The surface this antibody Fv covers is mostly helical, with a patch of nonpolar side chains bordered by charged and polar residues and short loops. It belongs to a prevent-host-death family protein from Methylobacteriaceae.

Target sequence, possibly a single domain: MSFRDLPTLVTRREEAVTLLEAIATGVDEAELAPFLTALMTYEAEQAAAIMRGSGNEMSVRVQLGALLAEAGLVTQDEVFAALEARHALGRGEAA

Starting design: VH: EVQLVESGGGLVQPDGSLRLSCAVSGYSILSNGWYNWIRQTPGKGLEWVASVEASDSKSYNPSVKGRITISRDGSKNTFYLQMNSLRAEDTAVYYCAKFPFFNFPDYADVWGQGTLVTVSS VL: DIQLTQSPSSLSASVGDRVTITCRASKSISLEGYNFLNWYQQKPGRAPKLLIYAADNLQSGVPSRFSGSGSGTDFTLTISSLQPEDFATYYCQQDYGSYRTFGQGTKVEIK

Predicted structure:
């Protein structure tokens, strides 16, 4: 499954893994933002969850990873692996 | 209102076994969430022991070296800590807790009252 | 394994004092501008209570005299004017990855 094939509301592990791969490979946050919006709307309906403090304290990538793990679609280690891979691209460490 | 209640603590002989239970009310443990066991001693303070995520992925403190297993039973809305080959250093108050991942979304952390495990010589 | 070292291990202070507690991580626990460091307060016979999450975010219901700062490996909890109810033990805790650790604790006692 490619990033371009993803539904905006991700509900399956295969979709979540594809989204984490998009994060890991440096897909722009503007392209990721609709997925975060869909998940936040869904979470608000399911658990009446409210973000603590300012929602601007976290990047789109961190918030998206958190929601995917909270949904049980991926593990916390998978989220951190994706975020670390993306960060290493910015520092040239993945080369 | 989400509540967590530990049970199953008590006195146990060295090399013995004990199963702690954490009964969850007001929330399904099969929904989202991150369920943890933390123990505390006067000498070592707070020590994370084990956790299970919504995905059912399990993580363990290396210091427990496969002597300890975390599990969930959705039909009883309860998660467990199975402790084997118990040692004096396992003597502690054991807390169960539900944490939100990254403190996001904002599900406030919830702790049980604690249950004492004593490993006598 | 990420070790957290708190300083001091204990302190004595008077009501009204400014109190500062530090926490040092054995590796960076910051990523994507997020600090994976929380502060807890614990009183005897009670479960720990979250005060500060993500290094500097005040948990709902926590008085504004509590504040946090820091990033990377070095973090600080500050109580700007100590109150009688603040005599407790304070722990930092990291949530980087699926593996967690706590600092050894800092006991704040009445002078």
């Amino acid at each position: 499954m490619s990033f371009r094939d993803l539904p905006t509301l991700v509900t399956r592990r295969e979709e979540a893994v594809t989204l984490l791969e998009a994060i890991a490979t440096g897909v722009d946050e503007a392209e990721l933002a609709p997925f975060l919006t869909a998940l936040m709307t869904y979470e608000a309906e399911q658990a009446a969850a409210i973000m603590r403090g300012s929602g601007n304290e976290m990047s789109v990538r961190v918030q998206l990873g958190a929601l995917l793990a909270e949904a049980g679609l991926v593990t916390q280690d998978e989220v951190f692996a994706a975020l670390e891979a993306r960060h290493a691209l910015g520092r040239g460490e993945a080369a | 209102e989400v509540q967590l209640v530990e049970s199953g603590g008590g006195l146990v002989q060295p090399d013995g076994s004990l199963r702690l239970s954490c009964a969850v009310s007001g929330y399904s443990i099969l929904s989202n969430g991150w369920y943890n066991w933390i123990r505390q001693t006067p000498g070592k303070g707070l020590e994370w022991v084990a956790s299970v995520e919504a995905s059912d992925s399990k993580s363990y403190n290396p210091s427990v070296k496969g002597r300890i297993t975390i599990s969930r039973d959705g039909s009883k809305n309860t998660f467990y800590l199975q402790m084997n080959s118990l040692r004096a250093e396992d003597t502690a108050v054991y807390y169960c807790a539900k944490f939100p991942f990254f403190n996001f979304p904002d599900y406030a952390d919830v702790w049980g009252q604690g249950t004492l495990v004593t490993v006598s010589s | 394994d990420i070790q957290l070292t708190q300083s001091p291990s204990s302190l004595s202070a008077s009501v009204g004092d400014r109190v500062t507690i530090t926490c040092r991580a054995s590796k960076s626990i910051s990523l994507e501008g997020y600090n994976f460091l929380n502060w807890y307060q614990q009183k005897p016979g009670r479960a720990p209570k979250l005060l500060i999450y993500a290094a500097d975010n005040l948990q709902s219901g926590v008085p504004s005299r509590f504040s946090g700062s820091g990033s990377g490996t070095d973090f600080t909890l500050t109580i700007s004017s100590l109150q009688p109810e603040d005599f407790a033990t304070y722990y930092c805790q990291q949530d980087y990855g699926s593996y967690r650790t706590f600092g050894q604790g800092t006991k704040v006692e009445i002078k």

All structures and outcomes here are computed rather than measured, with each change in binding reflecting how a structure predictor rates that variant's interface. Binder residues carry the label VH or VL, and unlabelled residues are the target's. Numbering runs sequentially along each chain.

Step 1 makes VH E53N, VH S55N and VH D106V. VH E53 lies against T75 and Q76 and hydrogen-bonds to the Q76 backbone, while VH S55 touches G72 and VH D106 touches R52. Predicted affinity falls. VH N55 bonds to the backbone of A71 and G72, and VH V106 bonds backbone to backbone with R52, but VH N53 only grazes G72. Asparagine may be too short to hold Q76.

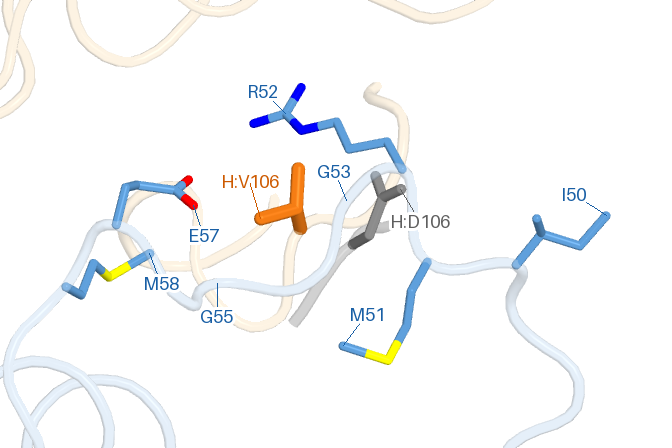
VH D106V near M51, R52 and G53, with the old side chain gray, the new one orange and target residues blue. Throughout, dashed lines are the polar contacts of just the one model drawn; a bond that most other predictions lack is treated as absent in the text.

Step 2 returns to the start for VH F102W, VH Y107T and VL S98N. VH F102 rests on V62, A66, V79 and F80, VH Y107 meets E43 and A47, and VL S98 hydrogen-bonds to D77. The set is predicted to be neutral. The tryptophan reaches L83 and the asparagine still bonds to D77, but the threonine only skims M51, and VH F101 and VL F36 leave F80. Gains and losses may cancel, and nothing is kept.

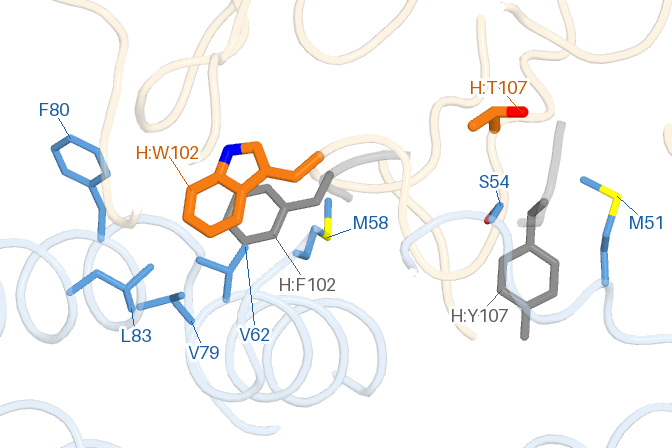
VH F102W and VH Y107T with M51, V62, V79, F80 and L83.

Step 3 combines VH P100H, VH F101V and VL S98N. VH P100 brushes E70, VH F101 spreads over A66, A69, E70, Q76, V79 and F80, and VL S98 holds D77. The variant scores below the start. The binder shifts, and although the histidine bonds to Q76, the valine retains only Q76 and the asparagine has no stable partner. Valine probably cannot cover the surface that the ring does.

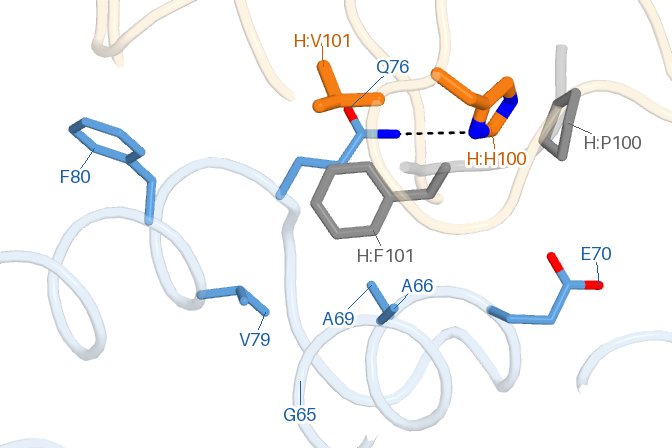
VH F101V and VH P100H with A69, E70, Q76 and F80.

Step 4 pairs VH A108S, at a position without lasting target contact, with VL Y34V, where the tyrosine leans on M58. Predicted affinity rises, and both mutations enter the best design so far. The serine also stays off the target, the valine just reaches V62, and VH F104 loses Q63. These contacts do not explain the gain, and neither mutation can be credited alone.

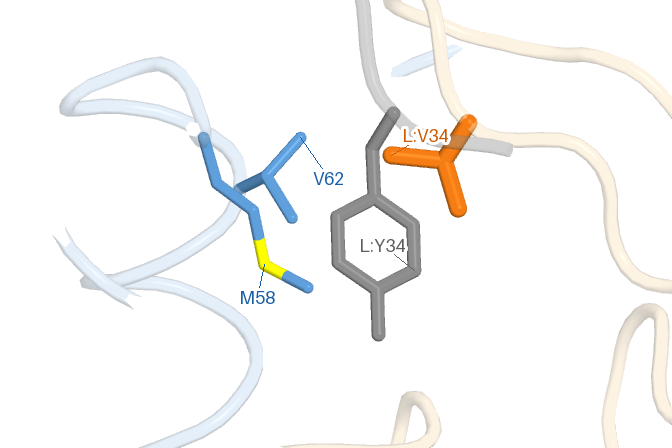
VL Y34V beside M58 and V62.

Step 5 adds VH E53D, VH F101W and VH Y107F. In the best design so far, VH E53 holds T75 and Q76, VH F101 touches A69, E70 and Q76, and VH Y107 has no regular partner. The combination is predicted to be deleterious. The tryptophan covers more surface and bonds to Q76, and VH F107 stays free, but the aspartate loses the target. Since it keeps the negative charge, reach may be what matters at VH 53.

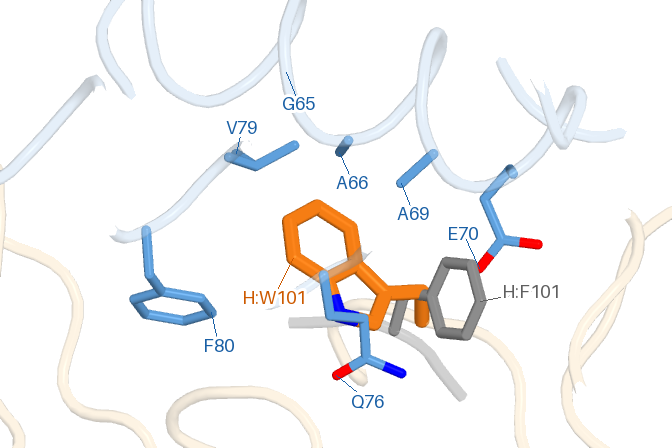
VH F101W among A66, E70, Q76, V79 and F80.

Step 6 makes VL L31T and VL Y96R. The leucine sits against F80, L83, E84 and H87, and the tyrosine lies on F80 and hydrogen-bonds to E84. Predicted affinity falls sharply. The arginine keeps F80 and forms a salt bridge with E84, while the threonine barely reaches the helix. Lost nonpolar packing is a likely cause, though the arginine may contribute, since a salt bridge must repay the cost of stripping water from its charges.

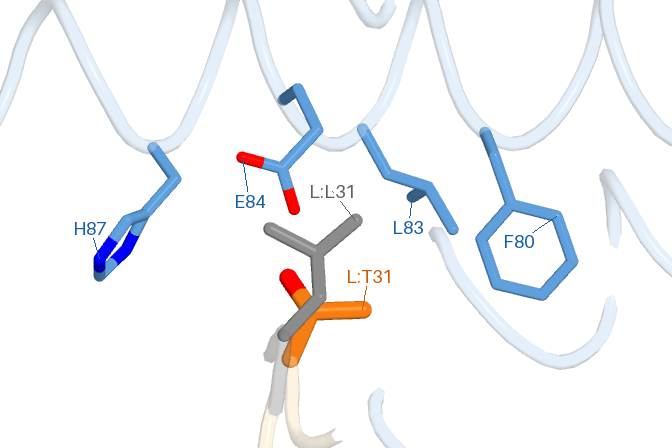
VL L31T facing F80, L83, E84 and H87.

Step 7 tries VH E53G, VH F104A and VL L31P. These replace the glutamate on T75 and Q76, a ring on A66 and L67, and the leucine on the F80 to H87 stretch. The variant scores far below the best design so far. It has no reliable placement on the target, so new contacts cannot be read. Trimming side chains at separate sites plausibly removes too much support.

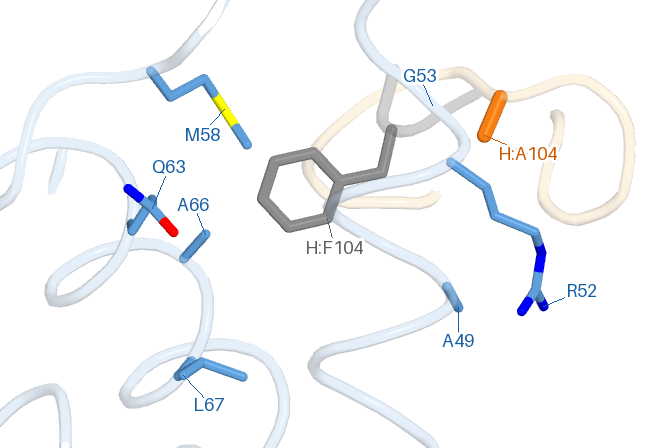
VH F104A with M58, Q63, A66 and L67.

Step 8 introduces VH N32S, VL E32H and VL F36T. VH N32 touches E70 and VL F36 touches F80, while VL E32 bonds to S59 and forms a salt bridge with R61. The mutations are predicted to destabilize the complex. The serine bonds to E70 and the threonine stays on F80, but the histidine turns toward L83, R86 and H87. Losing the R61 salt bridge, along with that between VH D106 and R52, may account for the drop.

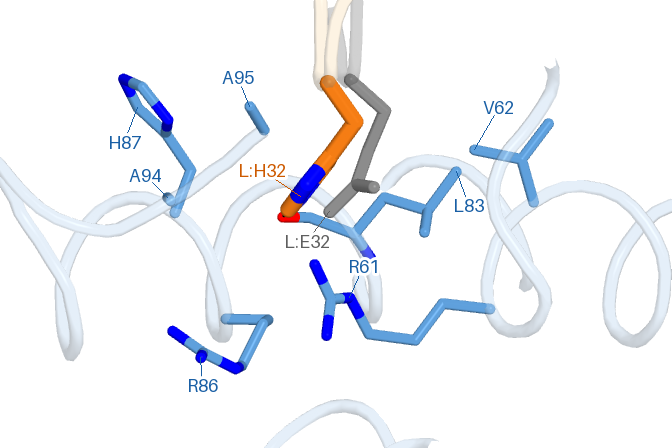
VL E32H with R61, L83, R86 and H87.

Step 9 makes VH E53T, VH D106L and VL S98L, whose original side chains form polar links to Q76, R52 and D77 respectively. The set is predicted to be strongly deleterious. The binder repositions, with VH T53 off the target, VH L106 against M40, M51 and L67, and VL L98 on D77 without hydrogen bonds. The new nonpolar contacts apparently cannot replace the polar links.

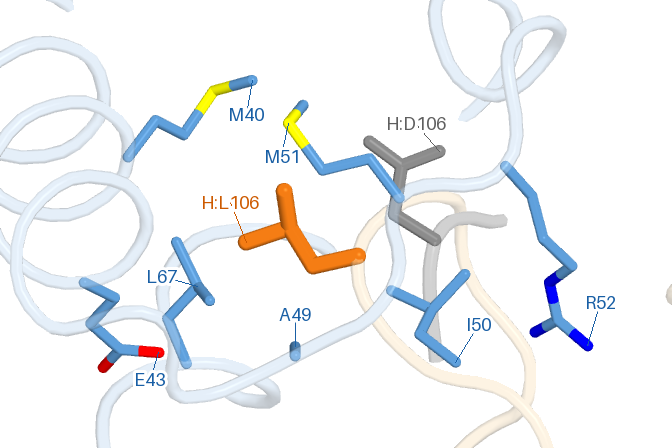
VH D106L near M40, M51, R52 and L67, with the old binder laid onto the new pose.

Step 10 brings VH S55E, VH S57A and VL L31A. The serines touch G72 and T75 respectively, and the leucine covers F80, L83, E84 and H87. Predicted affinity falls steeply, and no trustworthy binding arrangement emerges. Shrinking VL L31 again accompanies a large loss, although a glutamate beside the G72 loop could also be costly.

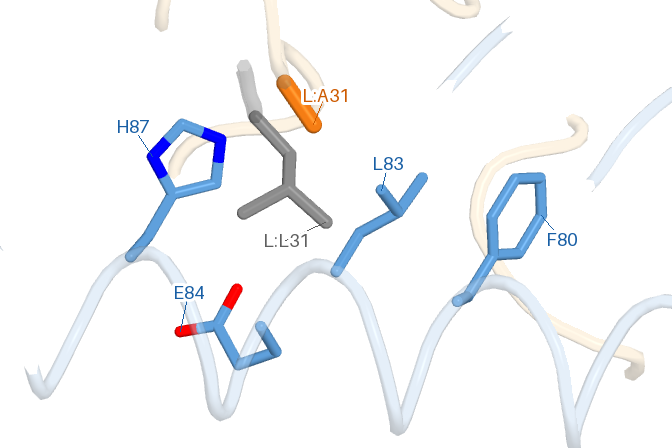
VL L31A with F80, L83, E84 and H87.

Step 11 pairs VH A54R with VL D56S. The alanine lightly touches A69, E70 and G72, and the aspartate makes no persistent contact. The variant scores about level with the best design so far and is set aside. The arginine bonds to the E70 backbone and lies along A71 and G72, while the serine remains free. The cost of ordering a flexible side chain may offset these contacts.

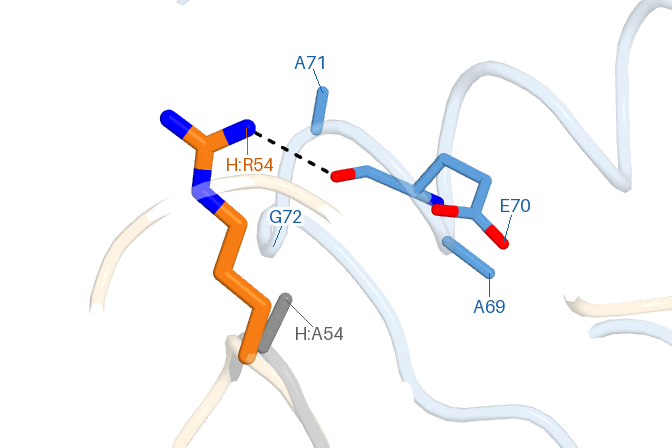
VH A54R beside A69, E70, A71 and G72.

Step 12 makes VH W34V, VH F104L and VH D106F. The tryptophan rests on Q76, the phenylalanine rests on A66 and L67, and the aspartate pairs with R52. Predicted affinity hardly moves, so none is adopted. VH V34 grazes Q76, VH L104 keeps A66, VH F106 finds M51, and VH E53 gains a hydrogen bond to Q76. Neither these large rings nor the R52 salt bridge appears indispensable.

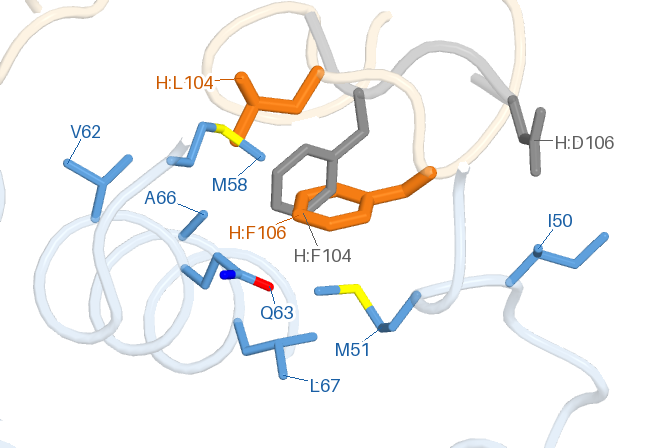
VH F104L and VH D106F with M51, M58, A66 and L67.

Step 13 tries VH N32Y and VH P105W, where the existing residues touch E70 and R52 respectively. The pair is predicted to be neutral and is not kept. The tyrosine spans E43 and E70, while the tryptophan only brushes I50, S54, A66 and E70. Extra bulk without a close fit seems to add little.

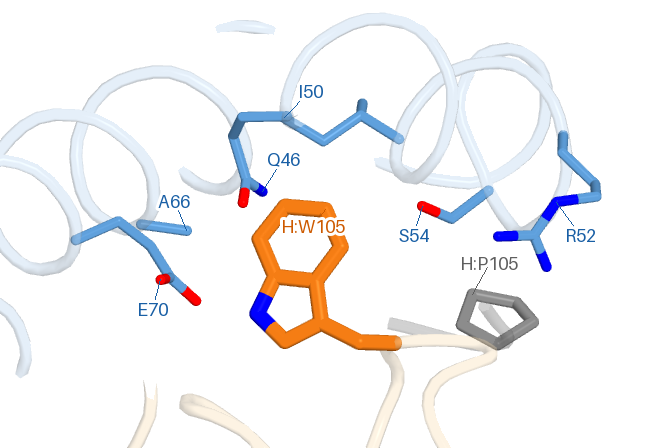
VH P105W among I50, R52, S54, A66 and E70.

Step 14 combines VH E53Q, VH D106T and VL F36I, altering the residues on T75 and Q76, on R52 and on F80. They are predicted to destabilize the complex greatly. The glutamine only skims T75 and Q76, the threonine grazes A49, and the isoleucine loses the target. Glutamine matches glutamate in length, so the carboxylate itself may matter at VH 53, though the other mutations cloud that inference.

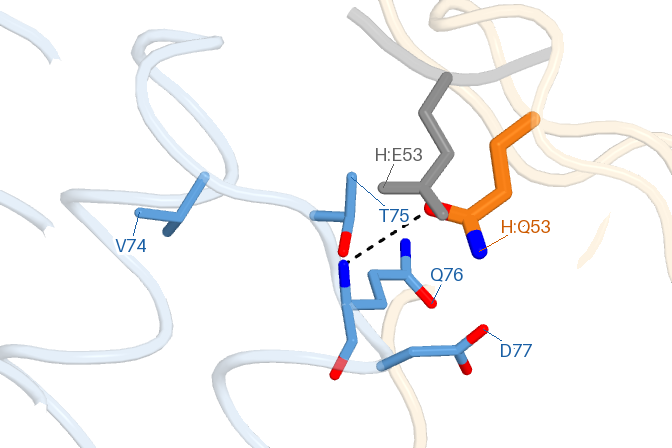
VH E53Q beside V74, T75, Q76 and D77.

Step 15 makes VH S57A, at the contact with T75, and VH D106N, at the salt bridge with R52. Predicted affinity is essentially unchanged, and the best design so far stands. The alanine still touches T75, while the asparagine barely meets R52. The salt bridge again looks optional, and the loss in step 10 now seems more likely to come from VH S55E or VL L31A.

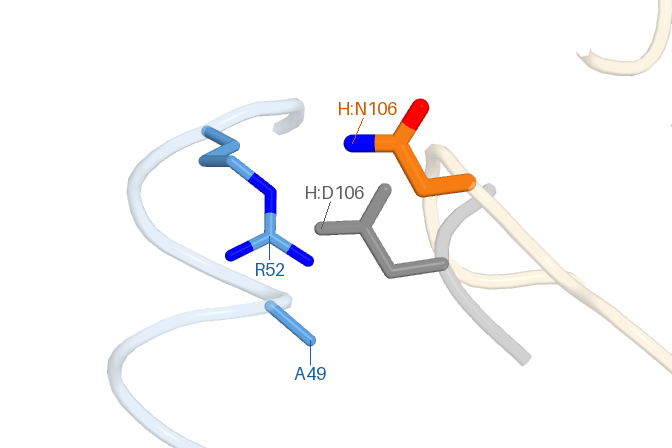
VH D106N with A49 and R52.

Step 16 introduces VH S57G, VL E32Q and VL Y96Q. The serine touches T75, the glutamate bonds to S59 and R61, and the tyrosine engages F80 and E84. The result scores far below the best design so far. In a shifted pose, the glycine scarcely reaches T75, VL Q32 hydrogen-bonds to R61 without pairing charges, and VL Q96 keeps F80 but loses E84. Weaker polar anchoring may explain why VH F102 also slips off V79 and F80.

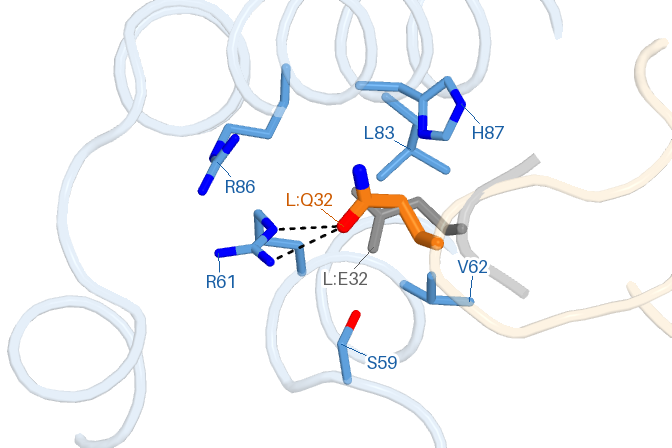
VL E32Q with S59, R61, V62 and L83.

Step 17 makes VH W34I, VH A54R and VH F102L. The tryptophan lies on Q76, the alanine grazes A69, E70 and G72, and the phenylalanine covers V62, A66, V79 and F80. The set is predicted to be beneficial and is carried forward. The isoleucine keeps Q76, the arginine repeats its contacts from step 11, and the leucine settles on M58 and A66. Q76 also gains a hydrogen bond from VH E53 and contact with VL S98. Because VH A54R was earlier part of a neutral pair, the gain may depend on the smaller side chains allowing a closer fit, but no variant isolates this.

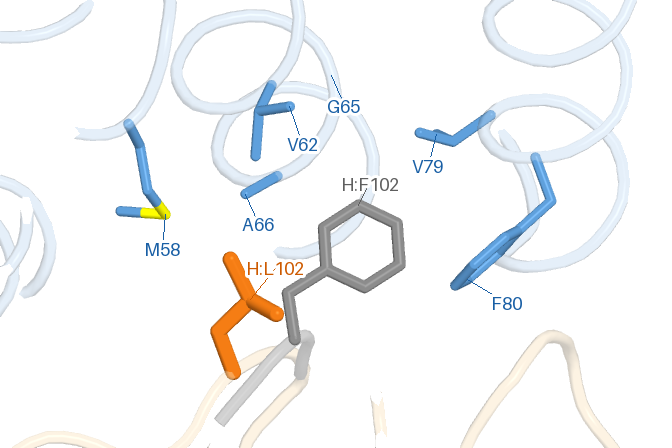
VH F102L with M58, V62, A66, V79 and F80.

Step 18 adds VH S55D, VH S57L and VL F36M, at residues touching G72, T75 and F80 respectively. Predicted affinity falls far below that of the best design so far. The binder cannot be placed with confidence, so the cause is uncertain. Charge or bulk may fit poorly against the G72 to T75 loop, or F80 may need its aromatic partner.

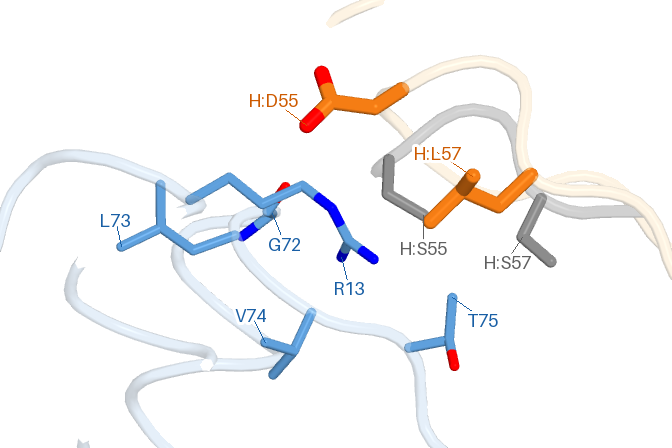
VH S55D and VH S57L with G72, L73, V74 and T75.

The best design overall comes from step 17 and carries VH W34I, VH A54R, VH F102L, VH A108S and VL Y34V. It scores far above the start, with a confidently predicted interface.

Final design: VH: EVQLVESGGGLVQPDGSLRLSCAVSGYSILSNGIYNWIRQTPGKGLEWVASVERSDSKSYNPSVKGRITISRDGSKNTFYLQMNSLRAEDTAVYYCAKFPFLNFPDYSDVWGQGTLVTVSS VL: DIQLTQSPSSLSASVGDRVTITCRASKSISLEGVNFLNWYQQKPGRAPKLLIYAADNLQSGVPSRFSGSGSGTDFTLTISSLQPEDFATYYCQQDYGSYRTFGQGTKVEIK

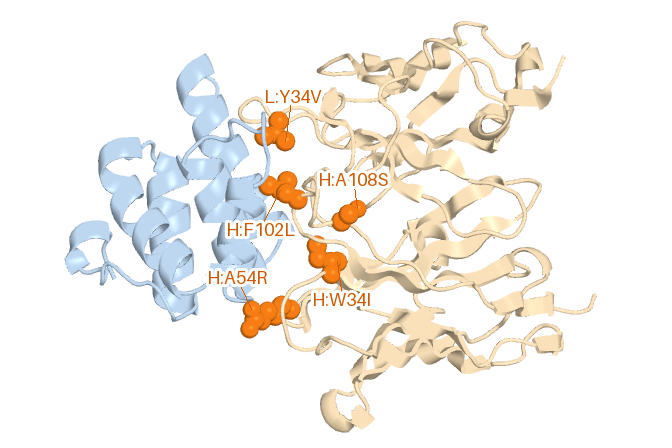
The whole final complex, with the target pale blue, the binder pale orange and side chains that differ from the start as orange spheres.

The predictions favor a binder that joins nonpolar packing to well-placed polar groups, though each positional preference is inferred from mutations made in combination. Along the F80 to H87 face, they favor leucine at VL 31, phenylalanine at VL 36 and a tyrosine at VL 96 that bonds to E84. An aromatic ring at VH 101 spans the surface from A66 to F80. The favored polar anchors are glutamate at VH 53 for Q76 and glutamate at VL 32 for S59 and R61, supported by VL S98 on D77 and VL R100 on Q76.

Medium-sized aliphatic side chains suit VH 34, VH 102 and VL 34 in the best model, arginine fits at VH 54, and VH 106 can tolerate losing its charge. The predictions argue against shrinking VL L31 or VH F101, replacing either anchoring glutamate even conservatively, giving up the rings at VL 36 and VL 96, or placing an acid at VH 55 or bulk at VH 57.